Target, a bacterial transferase: MNILQGQFCVIFPDVKIGEGTRLGNFVLIRSNTRIGKDCTIGSYVDIEGEVSIGDHVSLQSSCYLTRGVVIEDEVFCGPRVTTMNDRRICHRRKHLIFERAAPRILRAARVGGGSVLLPGVTIGENAFVGAGSVVVKDVADGVIVLGNPARVIGRVPPEEIL

Starting minibinder, 64 residues: QSFSRWFKELAGDYELGFKIWKFVFTNADKVSVEEVAKKFGITEDQAEQVRDYFKESYDIKLIN

This is the structural model for those sequences.
């Protein structure tokens, strides 16, 4: 299966990438990851591994996907969208136990550039997250959120629902 | 419709559907219908429908 990729990419051997997907430069994709068909993976995208990305997904430059993230079909993430998956941030607190909770981005959601998705949040189908938002709780299907912390500001118009 | 919403209609369990999608999408070349049924505690009929969903939606086949 042939894909177009730029220079200086590091793709771990077990990674599967679907037909028609294009990678920019300096893309890192670590193990146990599958990316579907006809995706665009921008330059400097870093995928920590154990990530599942469906078909027709666009990840713009410098997105960071923590281990365990799921992105369903037709999702768009603008530049520098970052996920978090570490609920406790235990660093040197030996009495704490690491709790991974990877965010999930459901079909056709659009996540504006610079947004941060906190551990365990689900971005609903066709939801719209405004640029620069910090998403601290689940976003319902077809809802528009914005801010830090992100709050509902409206609903996605019917003509924009896939 | 998305797999997770479809699976909620099939089996009444949205969160389980999400786990099934992630696992099957990544591992279909290594897993059979019987293994999906056993791993996720669903019926073989439900697992067969999952197989069919993946074939129709992604052209992805499970092993025998």
């Amino acid at each position: 299966m042939n894909i177009l990729q730029g220079q200086f990419c590091v793709i771990f051997p077990d990674v599967k990438i679907g037909e028609g997907t294009r990678l920019g430069n300096f893309v890192l994709i670590r193990s146990n990851t599958r990316i579907g068909k006809d995706c665009t993976i921008g330059s400097y995208v870093d995928i920590e591994g154990e990530v599942s990305i469906g078909d027709h997904v666009s990840l713009q430059s410098s997105c960071y996907l923590t281990r365990g993230v799921v992105i369903e079909d037709e999702v768009f993430c603008g530049p520098r969208v970052t996920t978090m998956n570490d609920r406790r941030i235990c660093h040197r607190r030996k009495h704490l136990i690491f709790e991974r909770a990877a965010p999930r981005i459901l079909r056709a959601a659009r996540v504006g550039g610079g947004s941060v998705l906190l551990p365990g949040v689900t971005i609903g189908e066709n939801a719209f997250v405004g640029a620069g938002s910090v998403v601290v709780k689940d976003v319902a299907d077809g809802v528009i959120v914005l801010g830090n912390p992100a709050r509902v500001i409206g609903r996605v118009p019917p003509e924009e629902i896939l | 419709q998305s797999f997770s919403r479809w699976f909620k209609e099939l089996a009444g369990d949205y969160e389980l559907g999400f786990k099934i999608w992630k696992f099957v999408f990544t591992n279909a070349d290594k897993v059979s219908v019987e293994e999906v049924a056993k791993k996720f505690g669903i019926t073989e009929d439900q697992a067969e429908q999952v197989r069919d969903y993946f074939k129709e939606s992604y052209d992805i086949k499970l092993i025998n």

The site is a patch of strands and loops. Its middle offers the target's Ser52, Ile53, Gly54, Val70 and Leu106 for packing. Around these sit basic residues (Lys16, Arg34, Arg104, Arg107) and acidic ones (Glu50, Asp55, Glu72, Asp73, Glu125, Asp141). The binder lays helix 2 across this surface, with further contacts from its N-terminal region, from Asp29 just after helix 2, and from Tyr58 and Ile60 near the C-terminus.

All structures here are computed, and so is every verdict on whether a mutation helps, hurts or preserves binding; nothing is measured. Each mutant is compared with the parent, meaning the best design up to that point.

## Mutant 1: Y14R/T26L

With Y14R/T26L, predicted binding rises sharply. Both positions are on helix 2. The binder's Tyr14 packs on the target's Leu106, whereas Arg14 forms salt bridges with the acidic Glu125 and Asp141. Thr26 hydrogen-bonds to the target's Ser52; Leu26 instead packs on Thr33 and Arg34, and its backbone hydrogen-bonds to Lys16. The binder's Ser4 and Phe18 lose contact with Glu72 and Val70, respectively. Charge pairing and added nonpolar packing could both contribute, but this mutant cannot separate them. It becomes the parent.

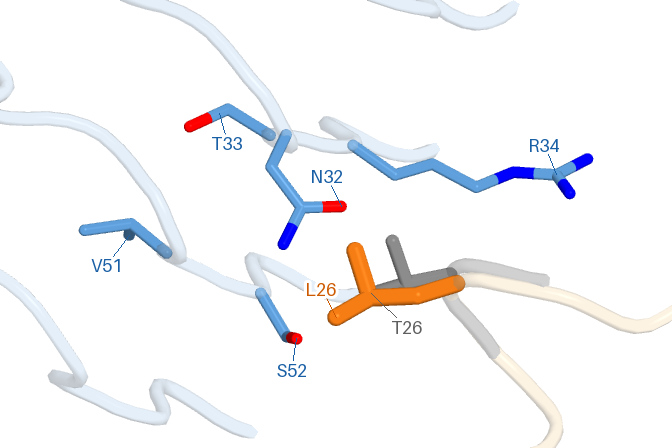
T26L beside the target's Thr33, Arg34 and Ser52, with the old side chain gray, the new one orange and target residues blue. Throughout, dashed lines are the polar contacts of just the one model drawn; some don't hold up in repeat predictions, and the text doesn't count them.

## Mutant 2: L26Y

L26Y is predicted to be very detrimental. Tyr26 keeps the leucine's contacts, adds packing on the target's Lys16 and Asn32, and hydrogen-bonds to its Asp14. Elsewhere, though, the binder's Arg14 loses Asp141, Lys22 loses Val70 and Ile60 loses Arg34. The larger ring may win its local contacts at the cost of seating the rest of the binder properly. Leu26 stays.

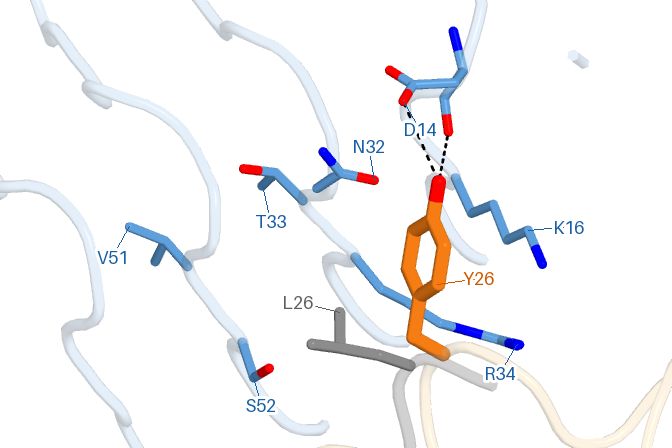
L26Y with the target's Asp14, Lys16, Asn32, Thr33 and Arg34.

## Mutant 3: D29F

For D29F, the computed call is much weaker binding. The binder's Asp29, in the loop after helix 2, forms a salt bridge with the target's Lys16. The mutant has no reliable placement on the target, so its contacts cannot be read. Presumably a bulky, uncharged ring is a poor substitute for a carboxylate facing a lysine. The parent stands.

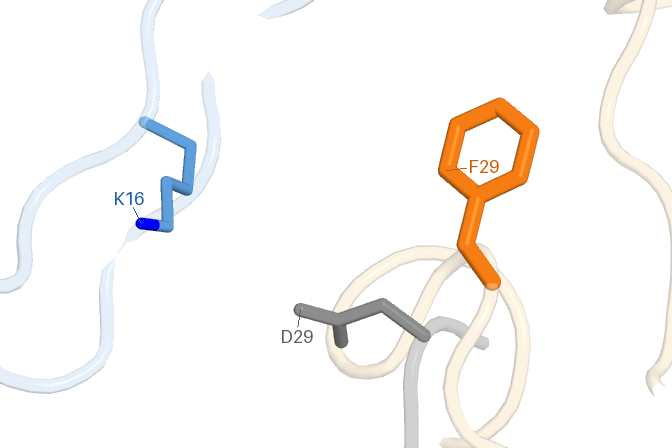
D29F next to the target's Lys16.

## Mutant 4: K22R/Y58L

The modeled complex suggests that K22R/Y58L loosens binding considerably. The binder's Lys22 hydrogen-bonds to the backbone of Glu50 and Gly68 and packs on Val70. Arg22 forms a salt bridge with Glu50 but comes close to the target's Arg100, a like charge. On helix 4, Tyr58 packs on the target's Asp55 and Asp73 and hydrogen-bonds to Asp73 and Lys37; Leu58 makes only a backbone hydrogen bond to Arg34.

The binder shifts, gaining N-terminal hydrogen bonds to Glu72 and Asp73 while its Arg5 and Trp21 lose contacts. Either mutation could be responsible, and neither is kept.

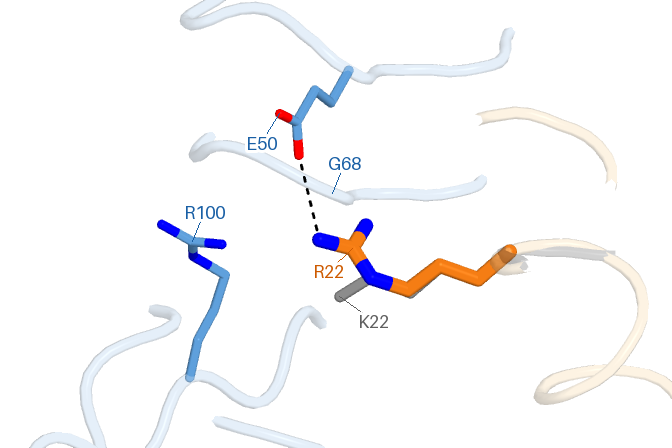
K22R near the target's Glu50, Gly68 and Arg100, with the old binder laid onto the new pose.

## Mutant 5: Y58H

With Y58H, binding drops in the model. His58 still packs on and hydrogen-bonds to the target's Asp73, but no longer contacts Asp55 or Lys37. Helix 2 picks up packing on Gly68 and Ser52, while its Trp21 comes off Ser52, Gly54 and Val70. Tyrosine's longer reach may help hold the binder in place, which would also fit the leucine result. Tyr58 stays.

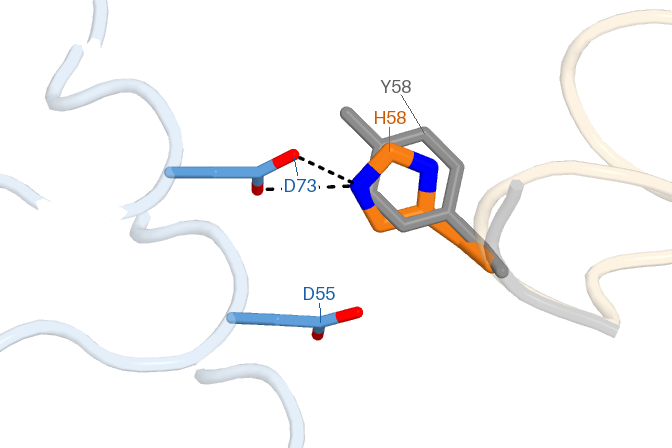
Y58H against the target's Asp55 and Asp73.

## Mutant 6: F25E

F25E is expected to do serious harm to binding. The binder's Phe25, on helix 2, packs on the target's Arg34, Ile53 and Gly54, and its backbone hydrogen-bonds to Arg34. With glutamate, the model finds no dependable binding position. A nearby arginine might seem to invite an acid, but this spot apparently needs a broad packing surface more than a charge. The mutation is dropped.

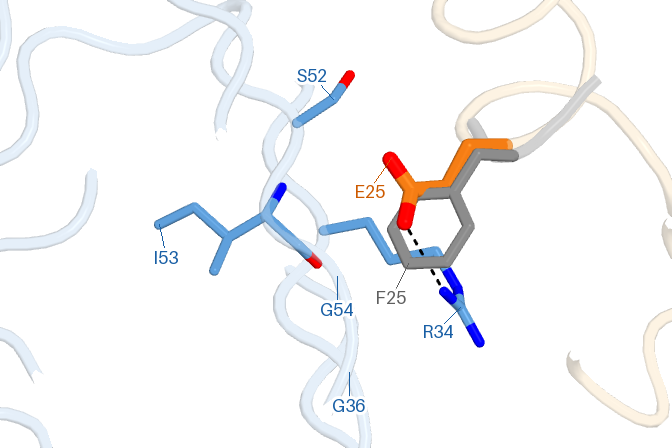
F25E with the target's Arg34, Ser52, Ile53 and Gly54.

## Mutant 7: F25I

F25I comes out as much weaker than the parent in the prediction. Again the complex is too uncertain to inspect. Isoleucine is hydrophobic, so that property alone seems insufficient: a short, branched side chain probably cannot cover the target's Arg34, Ile53 and Gly54 as a flat ring does. Phe25 stays.

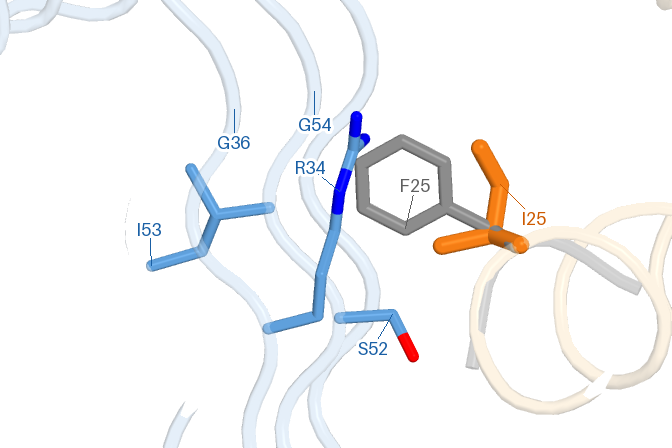
F25I with the target's Arg34, Ser52, Ile53 and Gly54.

## Mutant 8: Q1W/S2E

Modeling suggests that Q1W/S2E greatly loosens binding. In the N-terminal loop, the binder's Gln1 only grazes the target's Arg107, while Ser2 packs on Arg107 and Glu125 and hydrogen-bonds to Glu125. No trustworthy complex emerges for the mutant. Glu2 would put an acid beside an acid, a plausible problem, but the bulky Trp1 cannot be ruled out. Both are discarded.

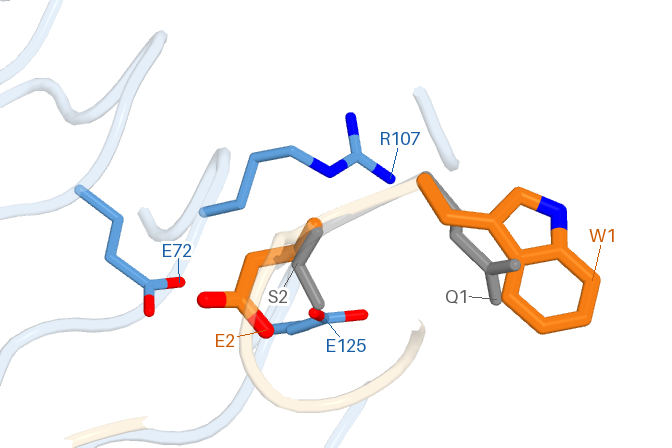
Q1W/S2E near the target's Glu72, Arg107 and Glu125, with the mutant laid onto the parent's pose.

## Mutant 9: W21F

With W21F, predicted binding rises. The binder's Trp21, on helix 2, packs on the target's Ser52, Gly54 and Val70; Phe21 touches just Val70. Around it, the binder's Phe25 moves from Gly54 to Ser52, Lys22 packs on Gly68 and Ser4 regains Glu72, while Lys22 and Leu26 lose hydrogen bonds to Glu50 and Lys16, respectively. The smaller ring may let the helix settle better, though the contacts alone do not clearly explain the gain. This is the new parent.

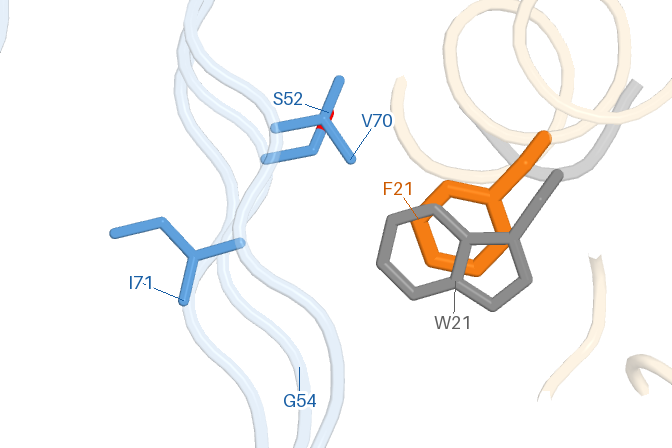
W21F over the target's Ser52, Gly54 and Val70.

## Mutant 10: F18K/K22N

F18K/K22N is predicted to be strongly detrimental. The binder's Phe18 packs on the target's Arg104 and Leu106; Lys18 keeps only Arg104, placing positive charge beside positive charge. Asn22 still touches Val70 and hydrogen-bonds to Ser52, but gives up the lysine's hold on Gly68. The binder's Glu15 also loses its salt bridge with Arg104, Ser2 leaves Arg107 and Ser4 leaves Glu72. The blame cannot be divided between these helix 2 mutations, and the parent stands.

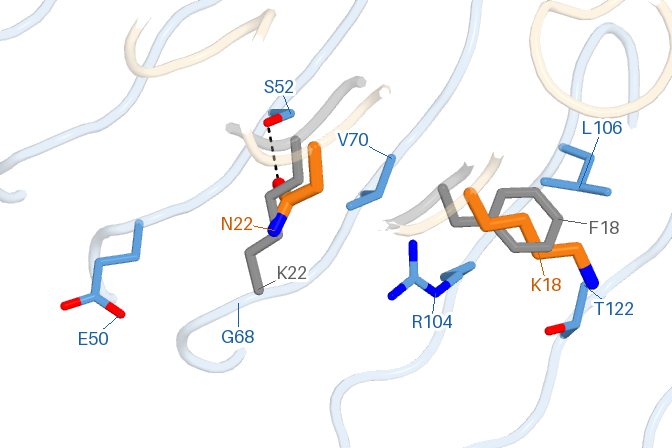
F18K/K22N with the target's Ser52, Gly68, Val70, Arg104 and Leu106.

## Mutant 11: F18I

For F18I, the computed call is improved binding. Ile18 keeps the phenylalanine's packing on the target's Arg104 and Leu106 and adds Val70, and the binder's Ser4 gains a backbone hydrogen bond to Glu72. A branched aliphatic side chain seems to fit among valine, leucine and the arginine's stem better than a ring does. Ile18 is carried forward into the parent.

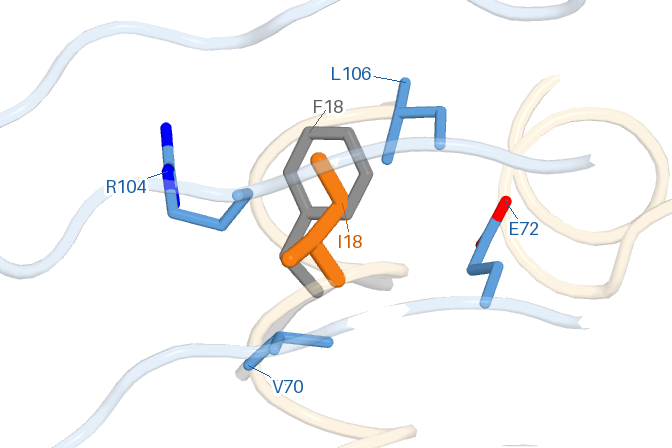
F18I among the target's Val70, Arg104 and Leu106.

## Mutant 12: D29E

The modeled complex suggests that D29E leaves binding about the same. The longer Glu29 preserves the salt bridge with the target's Lys16 and also reaches Arg34, without a clear benefit. Taken with D29F, this suggests that the negative charge matters more than its exact reach. The parent keeps Asp29.

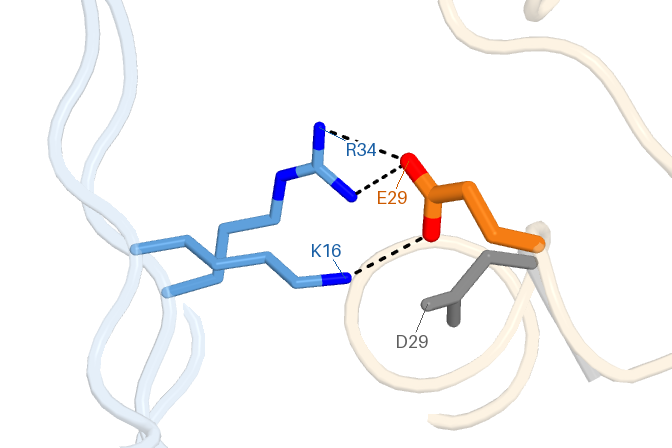
D29E with the target's Lys16 and Arg34.

## Mutant 13: R14Y

With R14Y, binding falls steeply in the model. Restoring the binder's original tyrosine trades the salt bridges with the target's Glu125 and Asp141 for packing on Leu106, and the binder's Leu26 loses contact with Glu50. This isolates one half of the first mutant: in the current parent, arginine matters a great deal, probably through charge pairing. It does not tell us what T26L contributes. Arg14 stays.

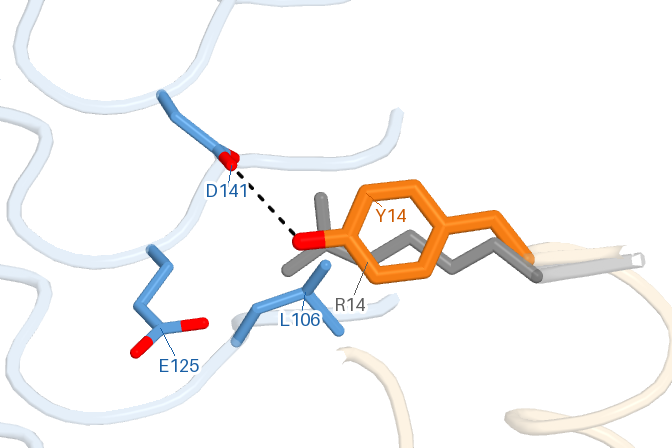
R14Y with the target's Leu106, Glu125 and Asp141.

## Mutant 14: S57V

S57V is predicted to be neutral. Whether serine or valine, this helix 4 residue only brushes the target's Asp55, so making it nonpolar has little to act on. The parent is unchanged.

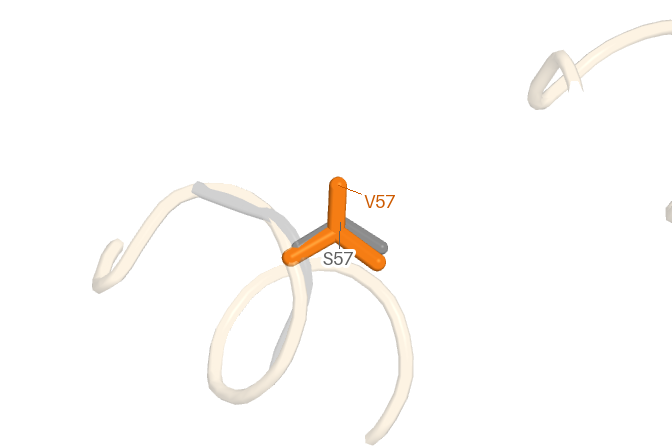
S57V, with no target residue close enough to be drawn.

## Mutant 15: L26I/I60P

L26I/I60P comes out as far weaker than the parent in the prediction. The binder's Leu26 now packs on the target's Thr33, Arg34, Glu50 and Ser52, and Ile60, in the C-terminal loop, also rests on Arg34. The mutant cannot be placed with confidence. Isoleucine branches closer to the backbone than leucine, and proline restricts the backbone itself, so either could spoil the packing around Arg34. Neither is kept.

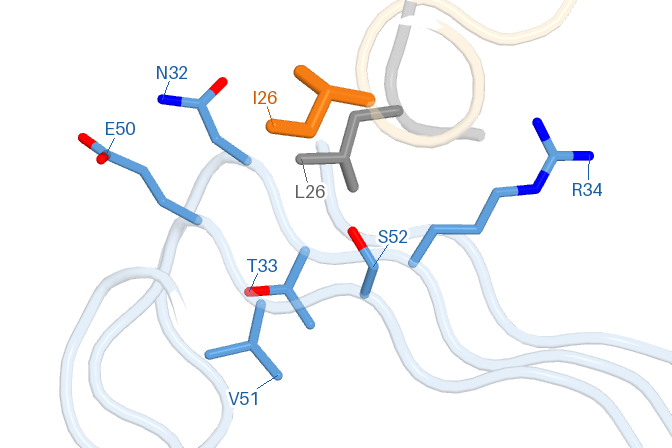
L26I near the target's Thr33, Arg34, Glu50 and Ser52, with the mutant laid onto the parent's pose.

## Mutant 16: E35D

Modeling suggests that E35D does not appreciably change binding. The binder's position 35 is on helix 3 and makes no consistent contact with the target in either form. Shortening the side chain preserves its charge, and Glu35 stays.

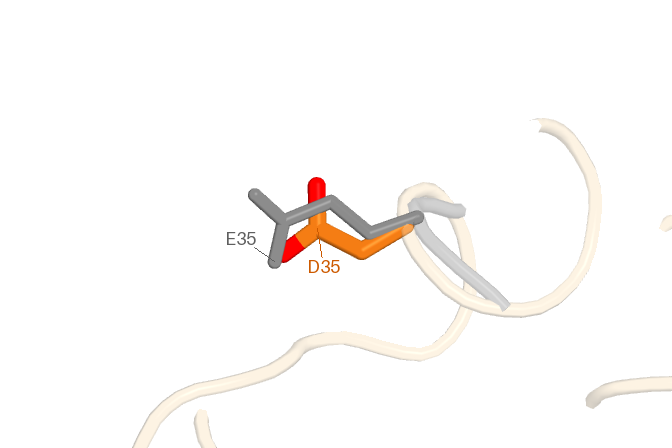
E35D, with no target residue near enough to show.

## Mutant 17: F25W

With F25W, predicted binding holds steady. Trp25 retains the phenylalanine's contacts with the target's Arg34, Ser52 and Ile53, extends to Gly36 and Gly54, and adds hydrogen bonds to the backbone of Arg34 and Ile53. The binder's Leu26 loses Glu50, which may offset the additions. Of the residues tried here, only the aromatics are tolerated, and the bigger ring brings no clear advantage. Phe25 stays.

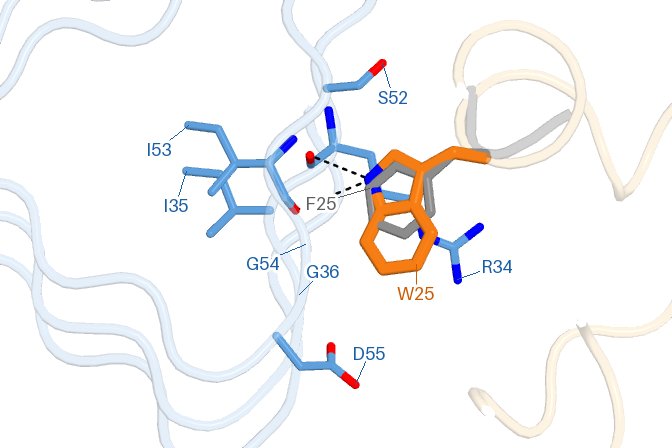
F25W against the target's Arg34, Gly36, Ser52, Ile53 and Gly54.

## Mutant 18: L26Y

On the current parent, L26Y is again predicted to be very detrimental. This time the binder adopts a different pose. Tyr26 leaves the target's Thr33, Arg34, Glu50 and Ser52 for its C-terminal stretch, packing on Pro157, Pro158 and Ile161 and hydrogen-bonding to the backbone of Val156. Both tyrosine results suggest that the ring is hard to accommodate in the parent's binding position. Leu26 stays.

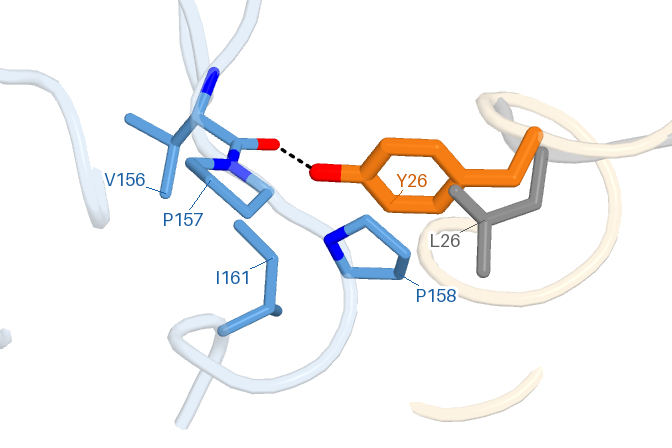
L26Y by the target's Val156, Pro157, Pro158 and Ile161, with the old binder laid onto the new pose.

## Mutant 19: Q1R

For Q1R, the computed call is essentially unchanged binding. The binder's Gln1 has no lasting contact in this parent, and Arg1 only skims the target's Arg107. The chain end probably engages too little for the added charge to matter, and the mutation is not kept.

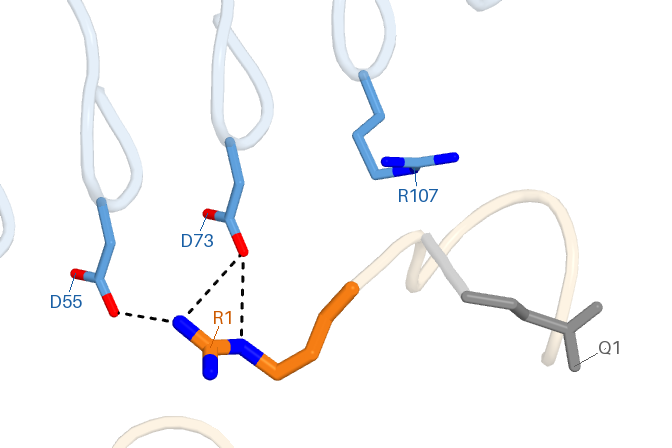
Q1R with the target's Asp55, Asp73 and Arg107.

## The best design and what the target wants

The best design is mutant 11, which differs from the start by Y14R/F18I/W21F/T26L. It is predicted to bind far better than the starting binder, with a confidently modeled interface.

Final sequence: QSFSRWFKELAGDRELGIKIFKFVFLNADKVSVEEVAKKFGITEDQAEQVRDYFKESYDIKLIN

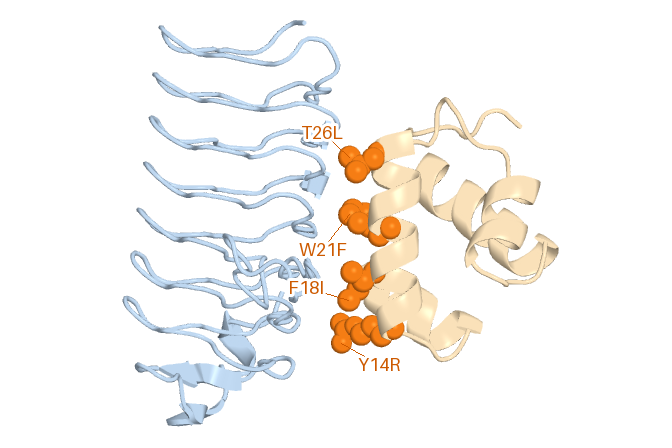
The whole final complex, with the target pale blue, the binder pale orange and the side chains that differ from the start as orange spheres.

The predictions favor a helix 2 with carefully sized nonpolar side chains. Position 18 does best with isoleucine against the target's Val70, Arg104 and Leu106, and position 21 with phenylalanine rather than tryptophan on Val70. Position 25 needs an aromatic, phenylalanine or tryptophan, over Arg34, Ser52 and Ile53. Leucine suits position 26, beside Thr33 and Arg34, although its own contribution is never isolated.

Around that core, the models favor complementary charges: arginine at 14 for the target's Glu125 and Asp141, and either acid at 29 for Lys16. Tyrosine at 58 is preferred against Asp55 and Asp73. The binder's Ser2, Lys22 and Ile60 are sensible to retain, though they are only changed in double mutants. Ser4, Arg5 and Glu15 also make polar contacts but are untested.

The substitutions to avoid, on these predictions, are tyrosine at 14 or 26, glutamate or isoleucine at 25, phenylalanine at 29 and histidine at 58. Placing like charges together is suspect too, on the weaker evidence of the double mutants. The single mutations at the peripheral positions 1, 35 and 57 make little computed difference, and extra contacts at one residue do not guarantee a better predicted complex.